# A Nanobody Against YybR: Reading an Interface Swap by Swap

How does a small protein hold on to a surface that is both strongly positive and partly greasy? That is the problem posed by this site on YybR, a putative HTH-type transcriptional regulator from Pseudomonadota. Arginines and lysines crowd the patch and invite negative partners. Between them lie a phenylalanine, a valine and a run of prolines, which favor greasy contact, along with a few polar side chains. A binder has to serve all of these at once.

The binder here is a nanobody, a single antibody domain that reaches its target mainly through three loops, CDR1 to CDR3. Structures and effects on binding alike were computed, the latter from how a structure prediction model scored each interface; nothing was measured, and whether any design really binds is unknown.

Target sequence: MTNEKRPPWNPYLATCPTRQVLDCVADKWAVLIIGLLLGGPRRFGELRRDIEGVSQKMLTQTLRSLERDGIIDRKVFASVPPKVEYSLSTLGESLATALDELRLWAEKNIEDVLRNRELYDGASDRQE

Starting nanobody sequence: EVQLVESGGGLVQAGGSLRLSCVASGIDVEYSELAWYRQPPGNERDWVATIFDDEPTYADSVKGRFTVSRDNAKNTLYLQMNSLEPEDTATYYCWDILDEIWGQGTLVTVSS

Here is the predicted structure of the unmutated complex.
């Protein structure tokens, strides 16, 4: 017996834990953090400044969630004062590759999405 | 922008108690990682206590004697110091780990 097989994950079941990763990528703050960390390690203040509109609460909570899932690493440098850096883990780098392709798709297609949205909204008004 | 202002320091006899306050502005202490450090005379700053994700941690030298807590409504971090010893004499600083900001410090002197 060379392999142990587990049942395939099925994201169409409500209890499937792969849905938790889908929830992560549906969180825009998580996606933006991962994207910035592709460029190297960052401090909290750098992330806060570079992600327009993120609140202290959202950044803190999202970083904790990503660390808990092993997507990012939090490193504390033993100096006075101590310094904290966030970086992608190996798992986080693989996820970032997938998310980067989604980001590129969005950038290339956002005009079509917005145009279709306007057409839908106009047609709904006409269809009494 | 972000400011931390410590208070509550003073002169106290060994075995006594003090409560230090660190009032924050420009941040919400509820969503911050905040720590207390102290600088004994002529020495470097040493870590005392941190509150992270609602869980406090302490340096071994203060465990069981010091308690860190926060009051989100007053946007204030506290350090309750009991059973004070002369070795606790220092200027105590509040440190905002996330914004990398020190307060100005409050002096605690413990006499024998």
């Amino acid at each position: 017996m060379t392999n142990e097989k587990r049942p395939p994950w099925n994201p169409y079941l409500a209890t499937c834990p792969t849905r938790q990763v889908l929830d992560c990528v549906a969180d825009k703050w998580a996606v933006l953090i991962i994207g910035l960390l592709l460029g190297g390690p960052r401090r909290f203040g750098e992330l806060r400044r570079d992600i327009e509109g993120v609140s202290q609460k959202m950044l803190t909570q999202t970083l904790r969630s990503l660390e808990r899932d092993g997507i990012i690493d939090r490193k504390v440098f033993a100096s006075v004062p101590p310094k904290v850096e966030y970086s992608l883990s190996t798992l986080g780098e693989s996820l970032a590759t997938a998310l980067d392709e989604l980001r590129l798709w969005a950038e290339k297609n956002i005009e079509d999405v917005l145009r279709n949205r306007e057409l839908y909204d106009g047609a709904s008004d006409r269809q009494e | 922008e972000v400011q931390l202002v410590e208070s509550g320091g003073g002169l106290v006899q060994a075995g006594g108690s003090l409560r230090l306050s660190c009032v924050a502005s420009g941040i919400d202490v509820e969503y911050s990682e905040l720590a207390w450090y102290r600088q004994p005379p002529g020495n470097e700053r040493d870590w005392v206590a941190t509150i992270f994700d609602d869980e406090p941690t302490y340096a071994d030298s203060v465990k069981g004697r010091f308690t860190v807590s926060r009051d989100n409504a007053k946007n204030t971090l506290y350090l309750q110091m009991n059973s004070l010893e002369p070795e606790d004499t220092a200027t105590y600083y509040c440190w905002d780990i996330l914004d990398e900001i020190w307060g100005q410090g409050t002096l605690v002197t413990v006499s024998s």

Numbering runs sequentially along each chain, so it will not match standard antibody schemes.

In the starting model, three binder acids formed salt bridges at the edges of the site: Glu33 with target Arg74, Asp53 with Arg64, and Glu100 with Arg43. A fourth, Asp99, paired with Arg48. CDR1 residues Ile27, Asp28, Tyr31 and Ser32 gathered around target Gln56. In CDR3, Trp95 covered Pro81 and Pro82, Ile97 touched Val84, and Leu98 lay against Phe44. This design was the first parent, the running best to which each candidate was compared.

## Glu33 to Arg

The first candidate carried a swap in CDR1, Glu33 to Arg, and was predicted to weaken binding, so the parent stayed. Glu33 had formed a salt bridge with target Arg74. The model could not place the new arginine with confidence, but a likely reason is charge: a positive side chain replaced the negative partner of a positive residue.

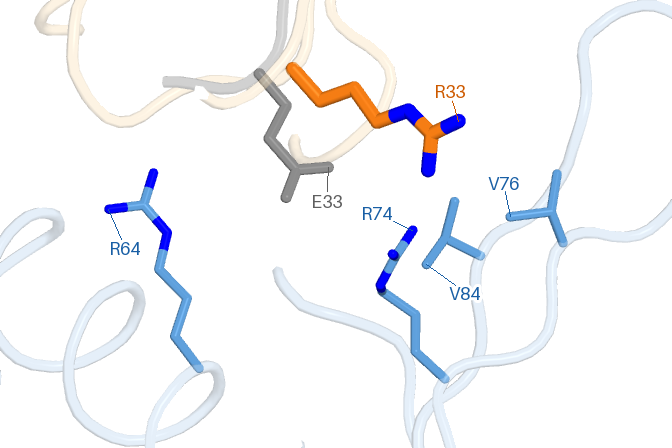
Glu33 to Arg, with the old side chain in gray, the new one in orange and target residues including Arg74 and Arg64 in blue. Each close-up shows one of several predicted models, with close polar atoms joined by dashes; the discussion ignores those that don't recur across predictions.

## Tyr31 to Thr

Also in CDR1, Tyr31 to Thr was expected to weaken binding, and the parent was kept. Tyr31 made backbone hydrogen bonds to target Gln56 and Thr60, while its ring rested on Gln56 and Lys57. The position of threonine was uncertain in the model. It is smaller and offers less greasy surface, which may be why it fell short.

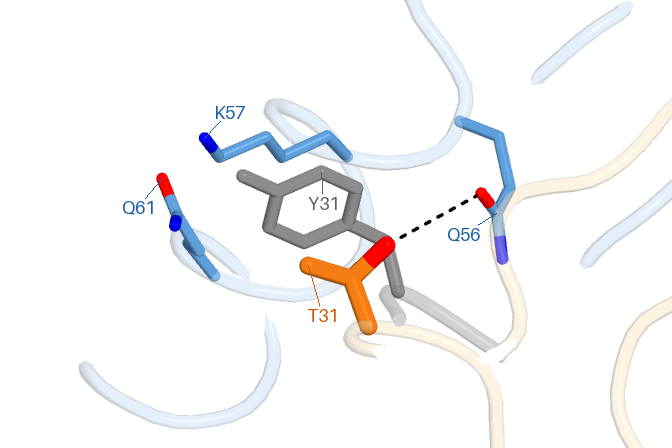
Tyr31 to Thr, shown with target residues Gln56, Lys57 and Gln61.

## Tyr31 to Glu

The same position was tried with an acid, Tyr31 to Glu. This candidate, too, was predicted to bind less well than the unchanged parent. A negative charge near target Lys57 might sound attractive, yet the model gave no reliable placement for it. Perhaps the charge could not make up for the lost greasy surface of the ring.

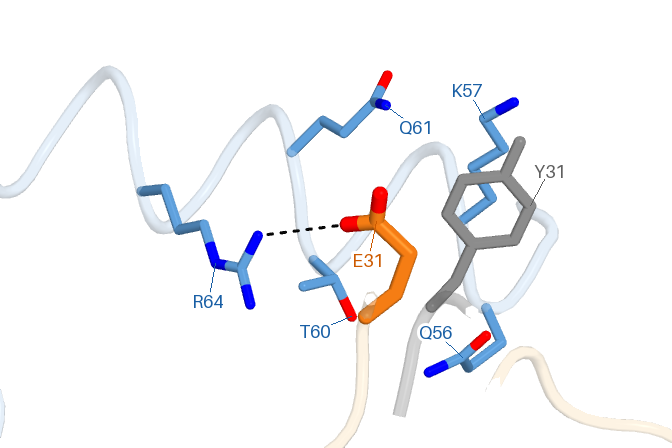
Tyr31 to Glu, shown with target residues including Gln56, Lys57 and Arg64.

## Tyr31 to Val

With Tyr31 to Val, predicted binding was about the same, and the parent was retained. Valine still touched target Gln56 and Lys57, though the backbone hydrogen bonds to Gln56 and Thr60 were no longer seen. Farther away, binder Tyr37 shifted from Pro82 to Val80, Trp95 lost Pro82, and Leu98 gained Val84. Valine is close to threonine in size but greasier, which may explain why it was better tolerated.

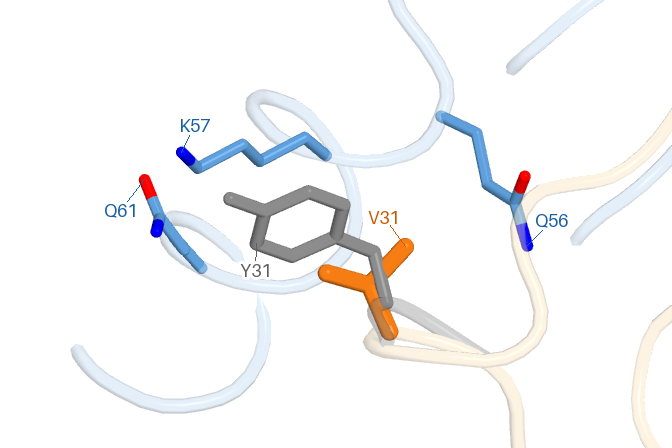
Tyr31 to Val, shown with target residues Gln56, Lys57 and Gln61.

## Leu98 to Asp

In CDR3, Leu98 to Asp left predicted binding essentially unchanged, so the parent stood. Leu98 had rested against target Phe44, and the aspartate remained in touch with it. Trading a greasy side chain for a charged one beside a phenylalanine would usually look costly. The contacts do not show why it cost so little here.

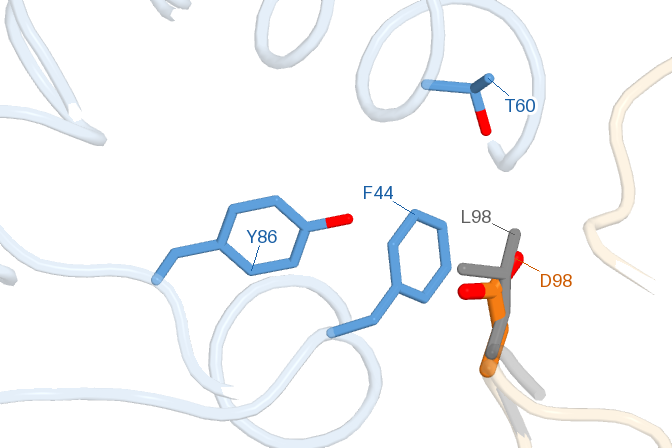
Leu98 to Asp, shown with target residues Phe44, Thr60 and Tyr86.

## Ile27 to Met

Ile27 to Met, at the start of CDR1, made no clear difference to predicted binding; the parent remained. Isoleucine had sat against target Gln56, whereas methionine made only slight contact. The hydrogen bond from binder Ser32 to Gln56 also disappeared. Since both side chains are greasy and similar in size, a small effect is unsurprising.

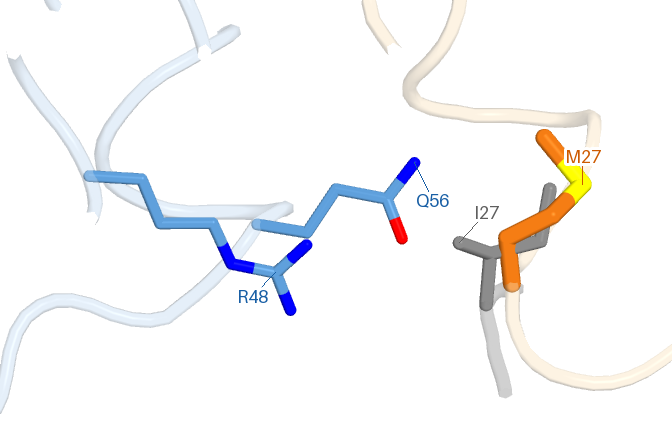
Ile27 to Met, shown with target residues Arg48 and Gln56.

## Ser32 to Phe

Next came Ser32 to Phe in CDR1, which was predicted to weaken binding and was not carried forward. Serine had made a hydrogen bond to target Gln56. Phenylalanine cannot do this with its side chain, and the model was unsure where to put it. Its much greater bulk is the likelier difficulty, since the preceding candidate had lost the same hydrogen bond at little predicted cost.

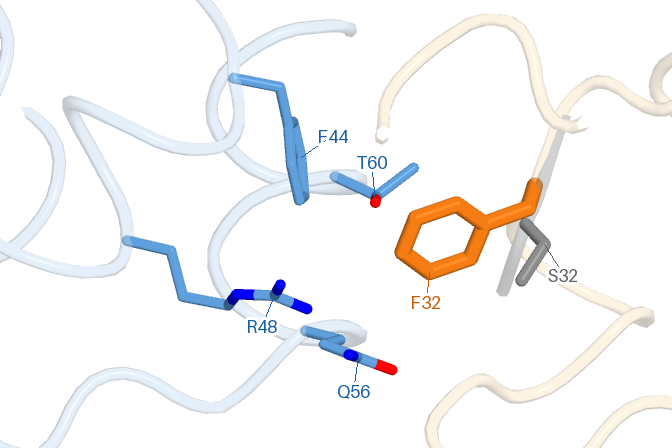
Ser32 to Phe, shown with target residues including Phe44, Arg48 and Gln56.

## Trp95 to Met

At the beginning of CDR3, Trp95 to Met was predicted to strengthen binding, and this candidate became the new parent. Tryptophan had covered target Pro81 and Pro82; methionine kept only Pro82. In exchange, binder Ile97 reached Pro82 and Leu98 reached Val84. One reading is that a slimmer, still greasy side chain gave its neighbors room to meet the greasy patch.

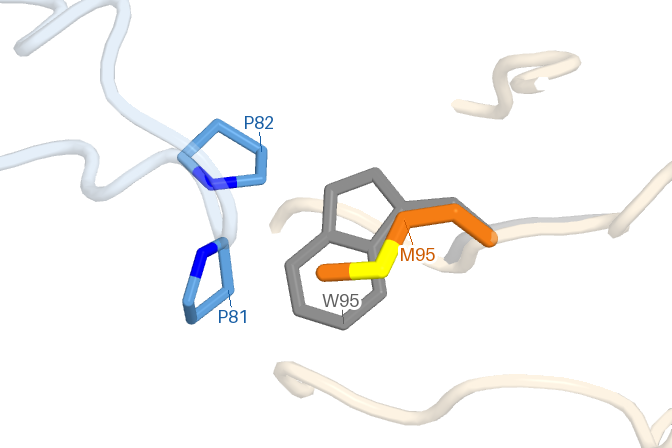
Trp95 to Met, shown with target residues Pro81 and Pro82.

## Leu98 to Val and Asp99 to Asn

Two neighboring CDR3 residues changed together, Leu98 to Val and Asp99 to Asn. The pair was predicted to weaken binding, leaving the Met95 parent in place. Valine held the contacts with target Phe44 and Val84. In this parent, Asp99 only grazed Phe44 and Arg48, and asparagine lost even the light touch on Arg48. Asparagine perhaps fell between two stools, giving up a negative charge without adding greasy surface, but the swaps were not separated.

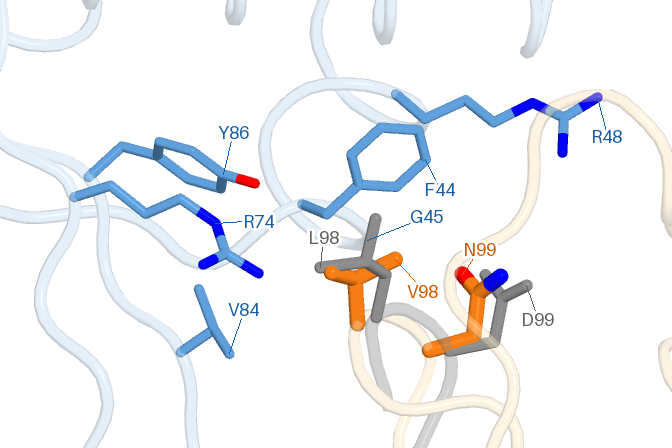
Leu98 to Val with Asp99 to Asn, shown with target residues including Phe44, Arg48 and Val84.

## Asp99 to Phe

Asp99 to Phe, tried alone, was predicted to strengthen binding and was carried forward. Where aspartate had made only light contact, the phenylalanine ring lay against target Phe44, Arg48 and Gln56. There were losses too: Ser32's hydrogen bond to Gln56 and Leu98's contact with Val84. The broad aromatic surface probably outweighed them, suiting both the target's own ring and the flat face of an arginine.

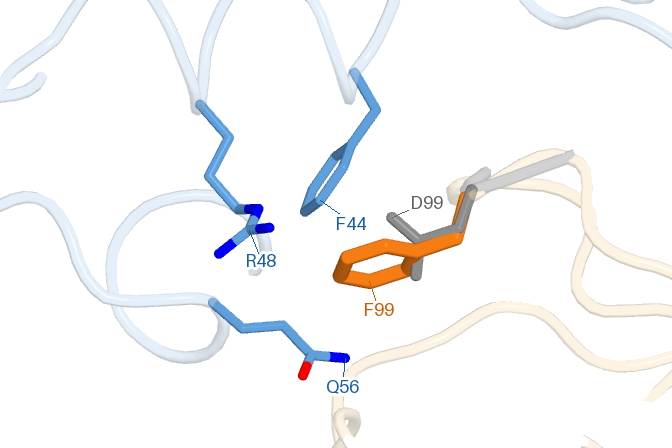
Asp99 to Phe, shown with target residues Phe44, Arg48 and Gln56.

## Glu33 to Leu and Phe52 to Asp

This candidate joined a CDR1 swap, Glu33 to Leu, to a CDR2 swap, Phe52 to Asp. Together they were predicted to strengthen binding, and the double variant became the parent. Glu33 gave up its salt bridge with target Arg74, but Asp52 formed one with the same arginine. Leu33 only brushed Arg74 and Val84, and Phe52 had barely met Arg64 before. Binder Tyr31 also gained Gln61, and Leu98 regained Val84. The negative charge appears to have moved rather than vanished, although the share owed to each swap is unknown.

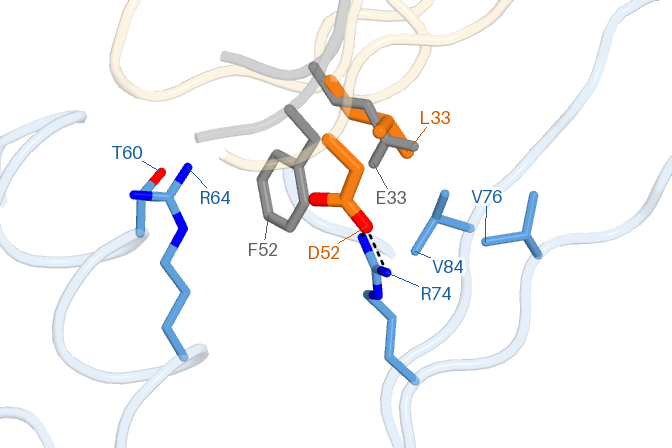
Glu33 to Leu with Phe52 to Asp, shown with target residues including Arg64, Arg74 and Val84.

## Asp28 to Asn

In CDR1, Asp28 to Asn brought no real change in predicted binding, and the parent was kept. Asp28 met target Gln56 through a backbone hydrogen bond, which asparagine preserved. Because the contact did not come from the side chain, removing its charge probably mattered little.

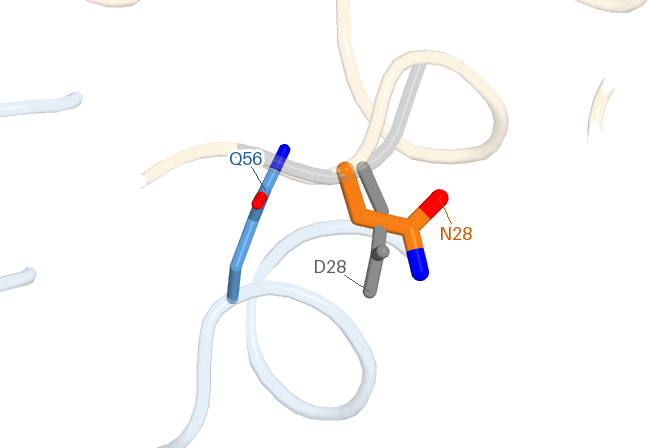
Asp28 to Asn, shown with target residue Gln56.

## Tyr31 to Phe

Tyr31 to Phe was predicted to bind about as well as the parent, which stayed in place. The swap removes only tyrosine's hydroxyl group. Every listed contact survived: the backbone hydrogen bonds to target Gln56 and Thr60, and the ring's contact with Gln56, Lys57, Thr60 and Gln61. The hydroxyl therefore seems to add little in this model.

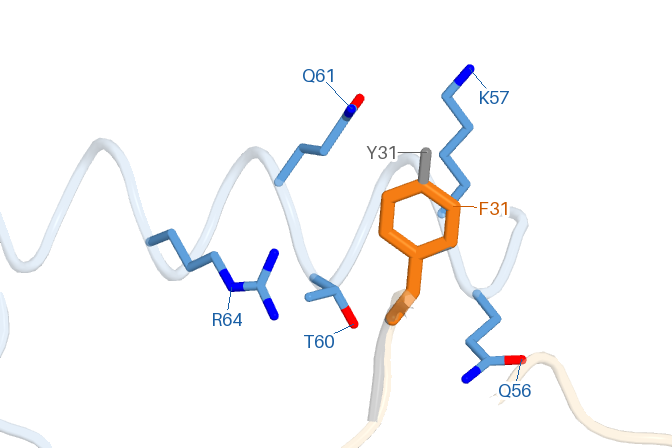
Tyr31 to Phe, shown with target residues including Gln56, Lys57 and Gln61.

## Leu33 to Gln and Asp52 to Phe

Here Leu33 to Gln was paired with Asp52 to Phe, which restored the starting residue at position 52. The combination was predicted to weaken binding and was set aside. Gln33 gained a hydrogen bond to target Arg74 and Phe52 lay against that arginine, but Asp52's salt bridge was gone. Neutral contacts may not have replaced the charge pairing, though the two swaps cannot be judged separately.

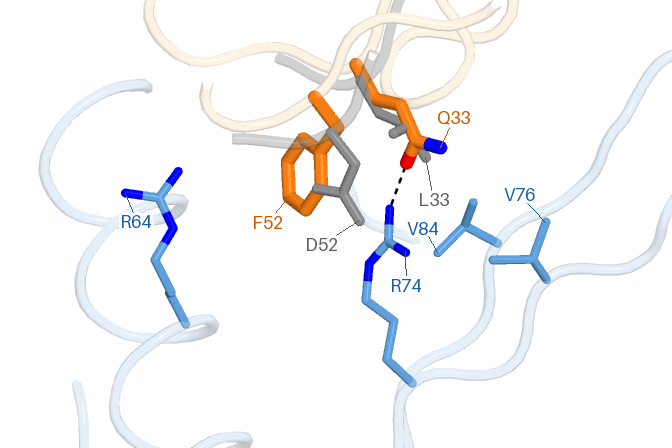
Leu33 to Gln with Asp52 to Phe, shown with target residues including Arg64, Arg74 and Val84.

## Leu98 to Phe

For Leu98 to Phe in CDR3, the model foresaw little change in binding, and the parent held. Both side chains rested on target Phe44 and Val84. Phenylalanine is larger and aromatic but equally at home on a greasy surface, so keeping the same contacts fits the neutral result.

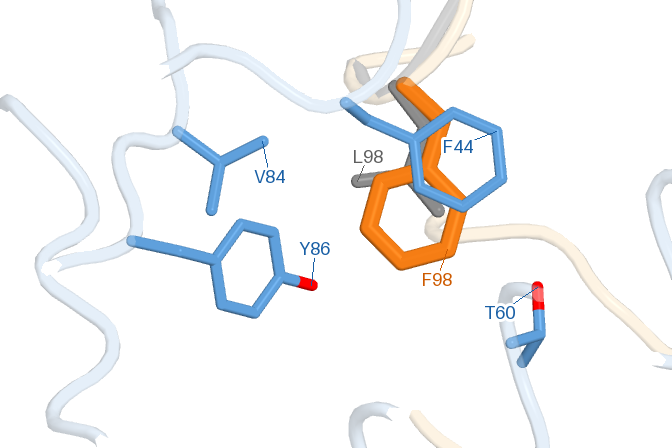
Leu98 to Phe, shown with target residues including Phe44, Val84 and Tyr86.

## Leu33 to Arg and Leu98 to Ser

Leu33 to Arg in CDR1 was combined with Leu98 to Ser in CDR3, and the pair was predicted to weaken binding greatly. The parent was unchanged. Arg33 sat near target Arg74, like charge beside like, while Ser98 kept Phe44 but lost Val84. Tyr31 also lost Gln61, and Trp102 lost Pro82. New polar contacts, from Ser32 to Gln56 and from Asp52 to Arg64, did not rescue the design. Charge repulsion is a plausible contributor, but the pair leaves its share open.

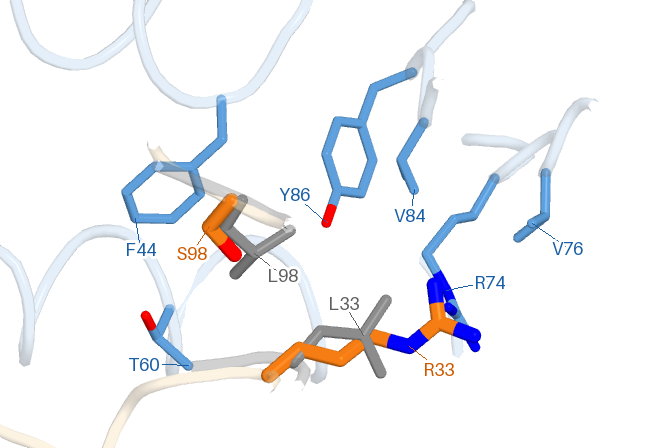
Leu33 to Arg with Leu98 to Ser, shown with target residues including Phe44, Arg74 and Val84.

## Ile97 to Arg and Leu98 to Ile

Adjacent CDR3 swaps, Ile97 to Arg and Leu98 to Ile, were predicted to weaken binding by a large margin, so neither was kept. In the parent, Ile97 contacted target Pro82 and Lys83, and Leu98 contacted Phe44 and Val84. Neither replacement was placed with confidence. Bringing a positive charge close to Lys83 may have hurt, though the effects of the two swaps remain entangled.

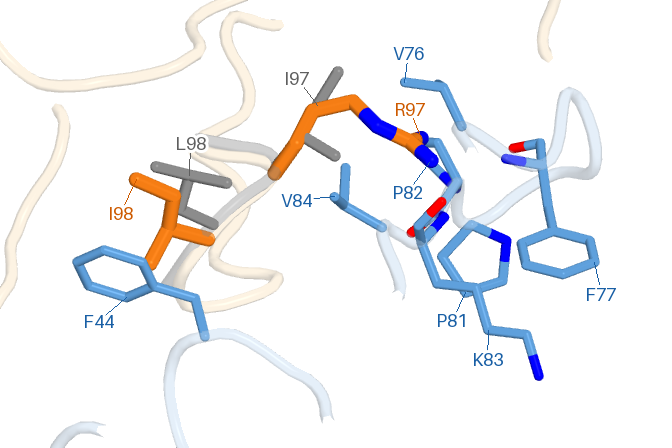
Ile97 to Arg with Leu98 to Ile, the variant laid onto the earlier design's pose, shown with target residues including Phe44, Pro82, Lys83 and Val84.

## Glu30 to Asp and Tyr31 to Ser

In CDR1, Glu30 to Asp and Tyr31 to Ser were made together. Predicted binding was much weaker, and the parent stayed. Glu30 had made a backbone hydrogen bond to target Arg64, while Asp30 found no steady contact. Ser31 retained the backbone hydrogen bonds to Gln56 and Thr60 but no longer touched Lys57 or Gln61. Serine's small, polar side chain could account for part of the loss; how much belongs to position 30 is unclear.

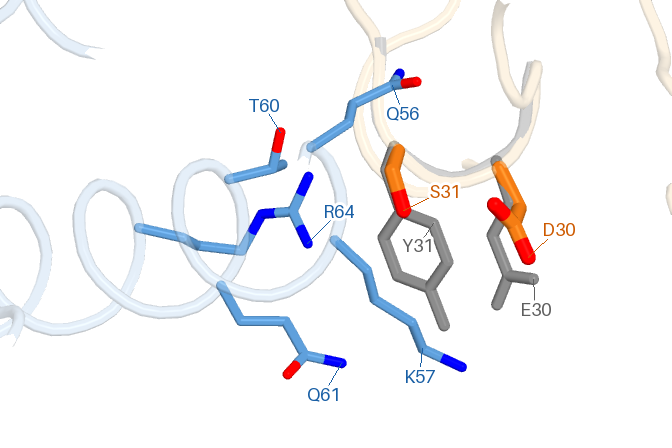
Glu30 to Asp with Tyr31 to Ser, shown with target residues including Gln56, Lys57 and Arg64.

## Asp28 to Tyr

Asp28 to Tyr came out level with the parent in predicted binding and was not adopted. The backbone hydrogen bond to target Gln56 persisted, and the new ring also rested on that residue. The added contact brought no clear predicted gain, perhaps because the backbone already supplied the main interaction here.

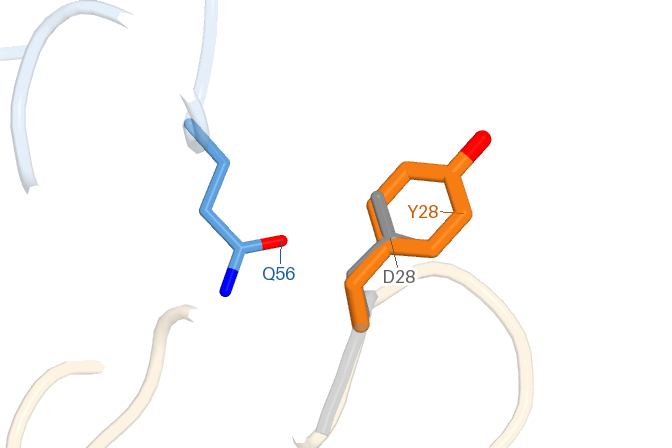
Asp28 to Tyr, shown with target residue Gln56.

## The design that emerged

The overall best was the parent carrying Trp95 to Met, Asp99 to Phe, Glu33 to Leu and Phe52 to Asp. It was predicted to bind far more strongly than the starting nanobody, with a confidently modelled interface.

Final nanobody sequence: EVQLVESGGGLVQAGGSLRLSCVASGIDVEYSLLAWYRQPPGNERDWVATIDDDEPTYADSVKGRFTVSRDNAKNTLYLQMNSLEPEDTATYYCMDILFEIWGQGTLVTVSS

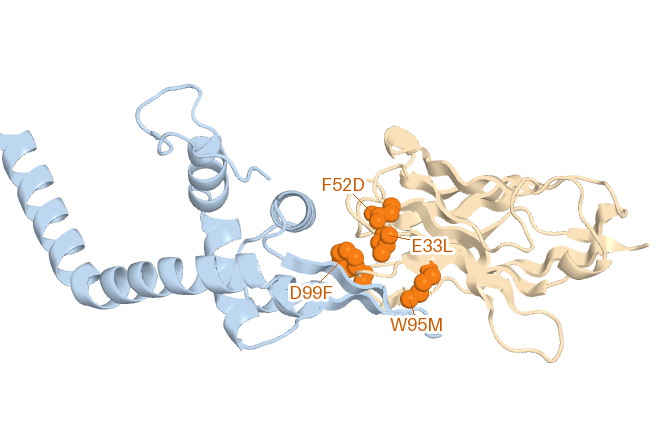
The whole final complex, with the target in pale blue, the binder in pale orange and the side chains that differ from the start as orange spheres.

## What this target wants from a binder

The predictions favor greasy, fairly slim contact where CDR3 meets the prolines, and an aromatic ring near target Phe44 and Arg48. Methionine at position 95 and phenylalanine at 99 filled these roles, each supported by a single swap. Position 98 was more forgiving: leucine and phenylalanine scored alike, and even aspartate was neutral in the starting design. Its valine, serine and isoleucine variants came only with other swaps, so their losses cannot be pinned on it.

At position 31, the predictions favor greasy surface. Tyrosine, phenylalanine and valine held up, while threonine and glutamate did not; serine failed only alongside a change at position 30. Position 28 tolerated varied side chains while its backbone contact with Gln56 remained. At position 32, a bulky phenylalanine is best avoided.

Target Arg74 appears to want a negative partner, and Asp52 supplied it in the best design, with leucine at 33. Those two swaps were never tested apart. Arginine at 33 is the clearest thing to avoid, being unfavorable alone and again in a pair. Arginine at 97, near Lys83, also looks risky, though it was tried only with a second swap. Asp53 and Glu100 pair with Arg64 and Arg43 in the final model; neither was varied, so keeping them is a sensible default rather than a tested rule.